# Substitutions in a minibinder against a Streptomyces protein

The target was a mycothiol-dependent maleylpyruvate isomerase metal-binding domain-containing protein from Streptomyces.

Target sequence: MSTTPVTAFAGVIDTIAHLVEAVEEERWSAPTPCTDWNVQQLVDHLVAGQHTFAVAMGAQPPLPAPDPAPEALKKTFRTSAAALVAAFEGPGALERTVRAPIGEVPGAVALHLQTIEHLMHGWDLARAIGQKALFDEATVERETEFARGLTAQLPSGPGAPFAPSRTAPEDAPALDRLAALLGRDITE

Starting binder sequence: MKKEEEKKNLYKNHYKIYLAIEELYANPEDFKKLSEEEKLKFAEEILSLREEAFPNNESVQEYLAKLKKGGYKSADDLLNKLDMIFFFRME

This is the structural model for those sequences.
Amino acid sequence: MSTTPVTAFAGVIDTIAHLVEAVEEERWSAPTPCTDWNVQQLVDHLVAGQHTFAVAMGAQPPLPAPDPAPEALKKTFRTSAAALVAAFEGPGALERTVRAPIGEVPGAVALHLQTIEHLMHGWDLARAIGQKALFDEATVERETEFARGLTAQLPSGPGAPFAPSRTAPEDAPALDRLAALLGRDITE
Amino acid sequence: MKKEEEKKNLYKNHYKIYLAIEELYANPEDFKKLSEEEKLKFAEEILSLREEAFPNNESVQEYLAKLKKGGYKSADDLLNKLDMIFFFRME
Repeated sequence: MSTTPVTAFAGVIDTIAHLVEAVEEERWSAPTPCTDWNVQQLVDHLVAGQHTFAVAMGAQPPLPAPDPAPEALKKTFRTSAAALVAAFEGPGALERTVRAPIGEVPGAVALHLQTIEHLMHGWDLARAIGQKALFDEATVERETEFARGLTAQLPSGPGAPFAPSRTAPEDAPALDRLAALLGRDITE
Repeated sequence: MKKEEEKKNLYKNHYKIYLAIEELYANPEDFKKLSEEEKLKFAEEILSLREEAFPNNESVQEYLAKLKKGGYKSADDLLNKLDMIFFFRME
């Protein structure tokens, strides 16, 4: 049975929230595959994106605290993500034109962007804390196909919006294939 | 000690970035009314905040160069690419 796009996103959120809740005190400062961000900064980036997209969808979520304690991020992540899920569930939300980082798009495209964002950084977070991100395979496959279309429209090379896509074995896990598509080195 | 100050400064810079871009996402119709020059100034402000947060990031420096040399189709195109780089790209 198919899952609605918003339900799929909520499932991805729940998986990430469990990963965030599993972060131990000494791991918040650990490096991630994102060279600019340690674990705490990666989670803060996800919260920032949830806020930004909720605003784009017409919600008025409270601003994240400028200097949150790491343990507070566990609750903040769920609160911020719930506000975004609720915004996507609103009447006409997926058909409404909203401003996203790639320009004016239907809310449904904004939902894809946020789902891809969370899948990609879920991979990053899981690696940084020594765990596995177990997302619904069908959801990962669908978002990978959407991401393939997106990256094909964008310039590549130095200074491009995405790092150059890498190849992955066809028998690699679906999440690894998405990570490689978006420029991650899956061999590490 | 320096490591803790760097963390606090990074969070402050993310907060400034949130405040700067909130207008774009909350009030897109008002943003559309801006002239090309006003939009480019907004792009410059966003890029300056990102440079402050990530002073050695190659993508930030590349987009500063694009802004100066006119290496973009329009201010909207530049802003879209800038936001995509900093929301999605990982190196």

Every structure and binding effect described here came from computation, not experiment.

## 1. K66→L

Binder K66, in helix 4, had no stable contact with the target. Introducing K66→L left the predicted grip about the same. Leucine also made no lasting contact, suggesting that the position lay outside the interface.

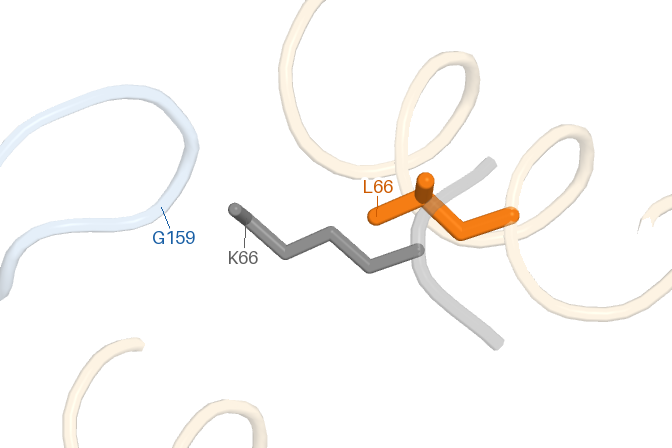
K66→L with target G159, showing the old side chain in gray, the new in orange and the target in blue. Only one of the repeated predictions is pictured each time, with dashes for its possible hydrogen bonds; the text counts only contacts that most of the models share.

## 2. E22→G, N80→W

Binder E22, in helix 1, grazed target H51, V55 and L63, while binder N80, in helix 5, hydrogen-bonded to target R99. The pair was predicted to be detrimental to binding, and no reliable complex emerged. Glycine may have destabilized the helix, or tryptophan may have been too bulky.

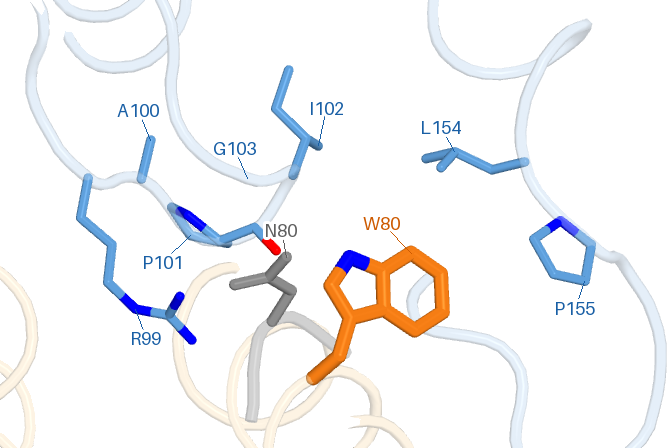
N80→W with target R99, P101 and I102.

## 3. Y11→I, Y15→R, M90→Q

In helix 1, binder Y11 hydrogen-bonded to target Q40 and lay against D44, and binder Y15 rested on target P66. Binder M90, near the C-terminus, brushed target C34. The predicted effect was favorable, and this design became the parent sequence.

I11 packed against target Q40 and P68, and Q90 against target C34. R15 formed a salt bridge with target D44 and a hydrogen bond to the A65 backbone. Pairing opposite charges plausibly helped, although no substitution was tested alone.

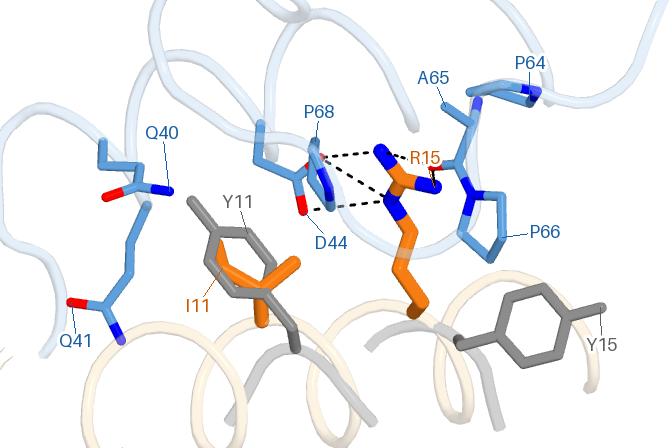
Y11→I and Y15→R with target Q40, D44, A65 and P68.

## 4. R15→Y, Y25→M

Binder R15 paired with target D44, and binder Y25, in helix 1, spanned target T52, A56 and R99 to P101. Engineered into the parent sequence, these substitutions greatly loosened predicted binding, leaving no credible pose. The starting design had tolerated Y15, so loss of the broad ring at position 25 was the stronger suspect.

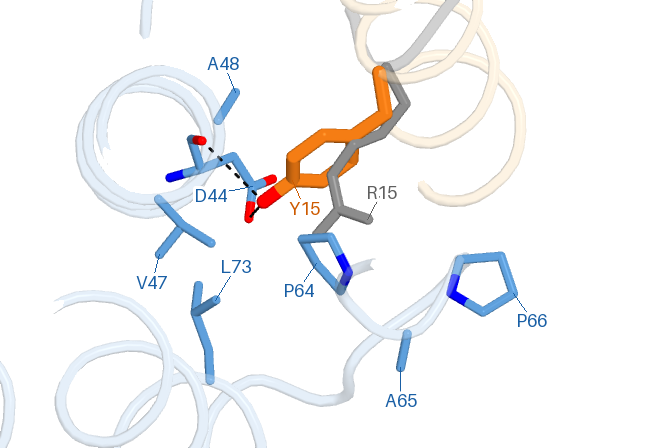
R15→Y with target D44, A65 and P66.

## 5. R15→W, E62→M, F87→M

Binder R15 bridged to target D44, binder E62 (helix 4) touched target P158 and hydrogen-bonded to the G159 backbone, and binder F87 (helix 5) lay on target P101. Replacing all three left the modelled grip roughly unchanged.

W15 hydrogen-bonded to target D44 and covered V47, A48, H51 and P64, perhaps offsetting the lost salt bridge. The methionines kept the packing on target P158 and P101. The parent sequence was retained.

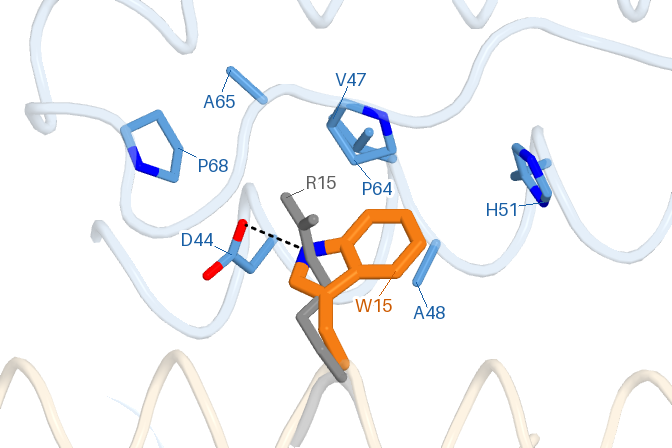
R15→W with target D44, V47, A48 and H51.

## 6. E22→S, M84→V, F87→L

Binder E22 now hydrogen-bonded to target H51 and T52. In helix 5, binder M84 touched target P101, I102, L154 and P161, and binder F87 also met P101. The combination was predicted to be highly detrimental, with no dependable pose. All three side chains shrank, possibly leaving gaps at the interface.

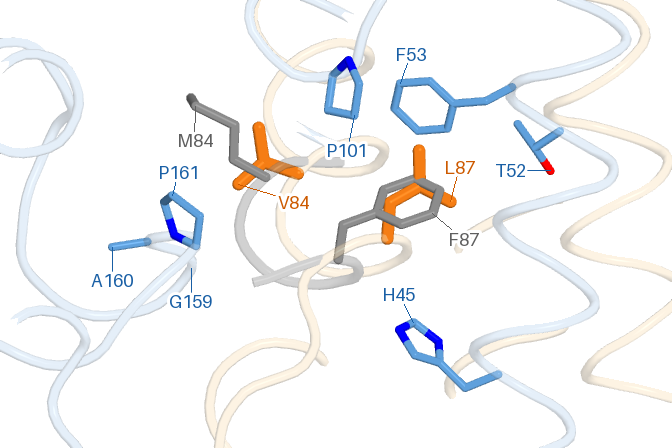
F87→L and M84→V with target T52, P101 and P161.

## 7. R15→Q, Y25→N, M84→I

Binder R15 paired with target D44, while binder Y25 and M84 both contacted target P101. The computed verdict was strongly unfavorable, and no convincing complex formed. Losing a charge, an aromatic ring and a flexible hydrophobic chain together probably weakened several anchors.

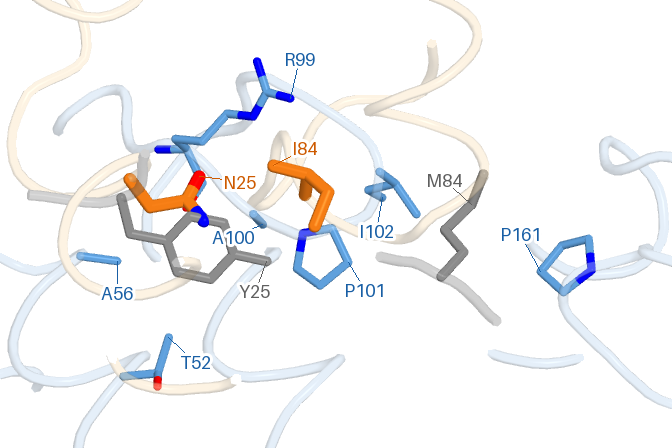
Y25→N and M84→I, overlaid on the parent pose, with target T52, P101 and I102.

## 8. H14→Q, Y18→N

In helix 1, binder H14 lay against target W37 and H45, and binder Y18 hydrogen-bonded to target H45 and touched A48. The substitutions roughly preserved predicted binding. Q14 hydrogen-bonded to target W37 and met Q41, while N18 still reached target A48. Neither ring appeared essential, but the parent sequence was kept.

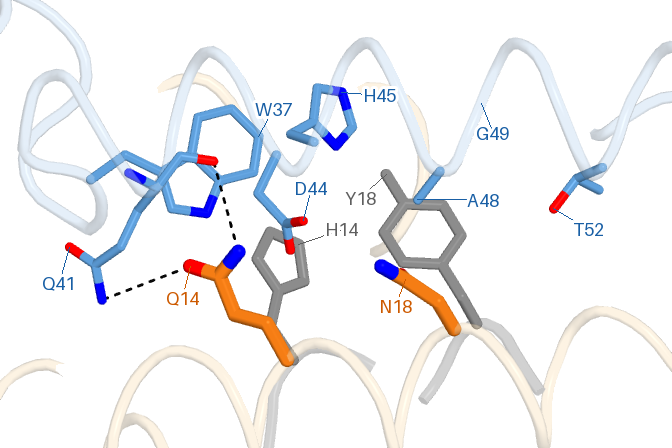
H14→Q and Y18→N with target W37, Q41, H45 and A48.

## 9. E22→Q, Q90→I

Binder E22 hydrogen-bonded to target H51 and T52, and binder Q90 rested on target C34. Introducing the pair loosened the predicted grip, and the binder could not be placed reliably. Glutamine kept glutamate's length, so the charge may have mattered, although β-branched I90 could equally have been responsible.

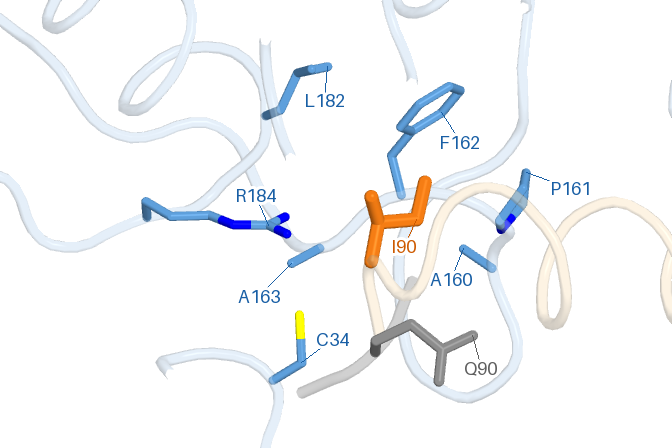
Q90→I, overlaid on the parent pose, with target C34, P161 and F162.

## 10. K7→T

Binder K7, early in helix 1, only skimmed target S29 and Q40. K7→T was predicted to be highly beneficial, and this design became the parent sequence.

T7 hydrogen-bonded to target N38 and packed against Q40 and Q41, while neighboring binder K8 gained contact with target P68. A short hydroxyl-bearing side chain apparently suited this polar surface better than a long, mobile lysine. Here the gain belonged to a single substitution.

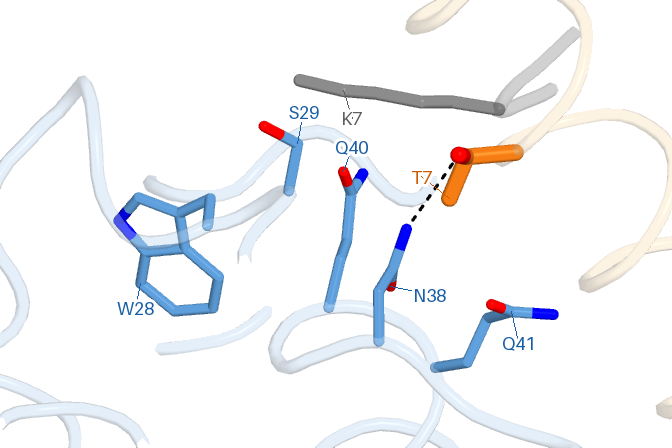
K7→T with target N38, Q40 and Q41.

## 11. K3→V, E22→N, F86→G

Binder K3 and F86 made only glancing contact with target S29 and H45, respectively, whereas binder E22 engaged target H51, T52 and V55. The predicted effect was unfavorable.

V3 and G86 stayed marginal. N22 still hydrogen-bonded to target T52 but lost H51, and binder F88 lost contact with target L113. The shorter, neutral residue at 22 may have been the cost, or glycine may have loosened helix 5.

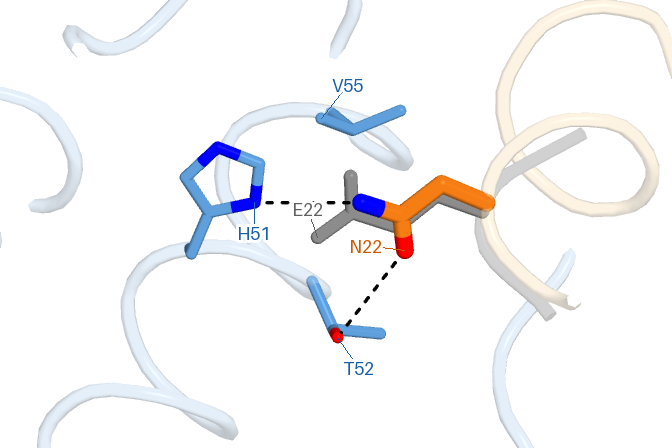
E22→N with target H51, T52 and V55.

## 12. K8→L, E22→Y

Binder K8 formed a salt bridge with target D67 and touched P68 and A69, while binder E22 hydrogen-bonded to target H51 and T52. The substitutions weakened modelled binding. L8 kept only target P68, and Y22 only target V55. Nonpolar packing apparently could not replace the lost polar bonds.

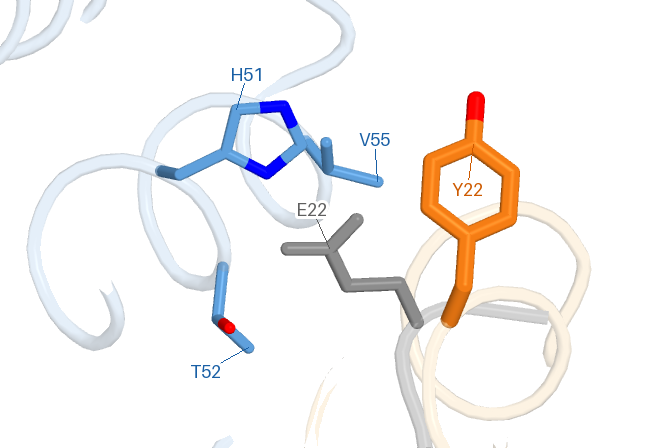
E22→Y with target H51, T52 and V55.

## 13. R15→E, Y25→K, F87→D

Binder R15 paired with target D44, and binder Y25 and F87 both lay against target T52 and P101. These substitutions sharply loosened the predicted grip, and no trustworthy pose remained. E15 would probably have repelled target D44, while the other two put charges on a largely nonpolar patch.

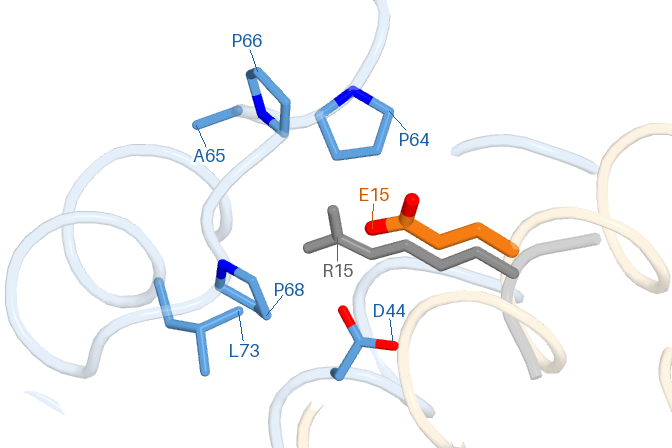
R15→E, overlaid on the parent pose, with target D44, P64 and A65.

## 14. F54→S, N80→L

Binder F54, in a loop, rested on target D36, and binder N80 hydrogen-bonded to target R99. The pair was predicted to be beneficial, and this design became the parent sequence.

S54 made no lasting contact, but L80 packed against target P101, I102 and G103. Leucine plausibly fitted this nonpolar loop better than asparagine, without the bulk of the tryptophan in design 2. Its contribution could not be separated from that of F54→S.

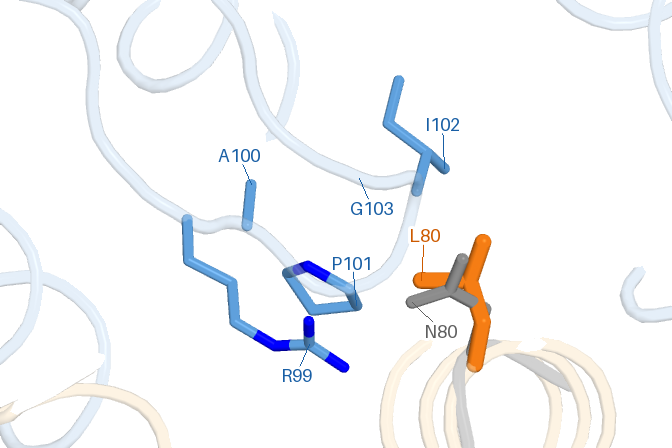
N80→L with target R99, P101, I102 and G103.

## 15. K8→N, R15→H, K32→L

Binder K8, R15 and K32 (helix 2) formed salt bridges with target D67, D44 and E104, respectively. The computed verdict was strongly unfavorable. N8 lost stable contact, H15 hydrogen-bonded to target D44, and L32 scarcely reached target E104. Removing three salt bridges at once was the likely cause.

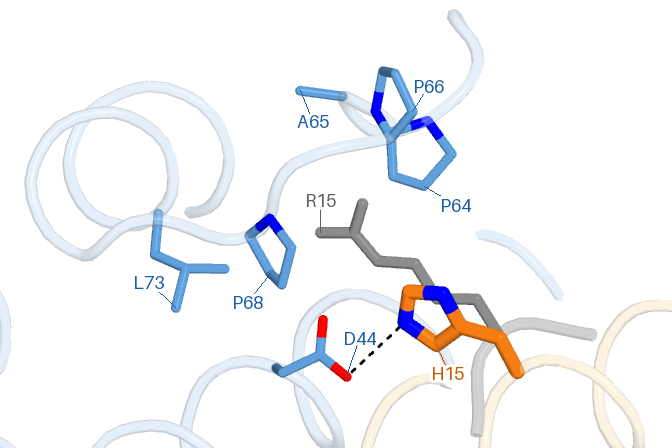
R15→H with target D44, P64 and A65.

## The final binder

Design 14 was the best overall, carrying K7→T, Y11→I, Y15→R, F54→S, N80→L and M90→Q. It was predicted to bind far better than the starting design, with a confidently modelled interface.

Final sequence: MKKEEETKNLIKNHRKIYLAIEELYANPEDFKKLSEEEKLKFAEEILSLREEASPNNESVQEYLAKLKKGGYKSADDLLLKLDMIFFFRQE

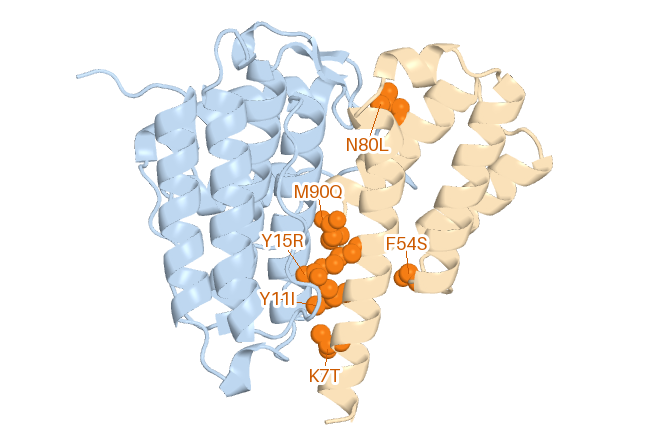
The final complex, with the target in pale blue, the binder in pale orange and the substituted side chains as orange spheres.

## What the target favors

Along helix 1, the predictions favored short, polar T7 beside target N38 and Q40, compact I11 against target Q40 and P68, and E22 at target H51 and T52. Binder K8, R15 and K32 complemented the acidic target residues D67, D44 and E104, although tryptophan was tolerated at 15.

Around target P101, the predictions favored aromatic Y25 and hydrophobic L80, M84 and F87 on the binder, with methionine acceptable at 87. Binder F88 extended this surface to target L113 and F162, and Q90 hydrogen-bonded to target H121.

The predictions argued against replacing binder E22 or Y25, putting β-branched residues at 84, charging the nonpolar patch, or removing the basic residues together. These warnings all came from combined substitutions, so the evidence for any one position remained indirect.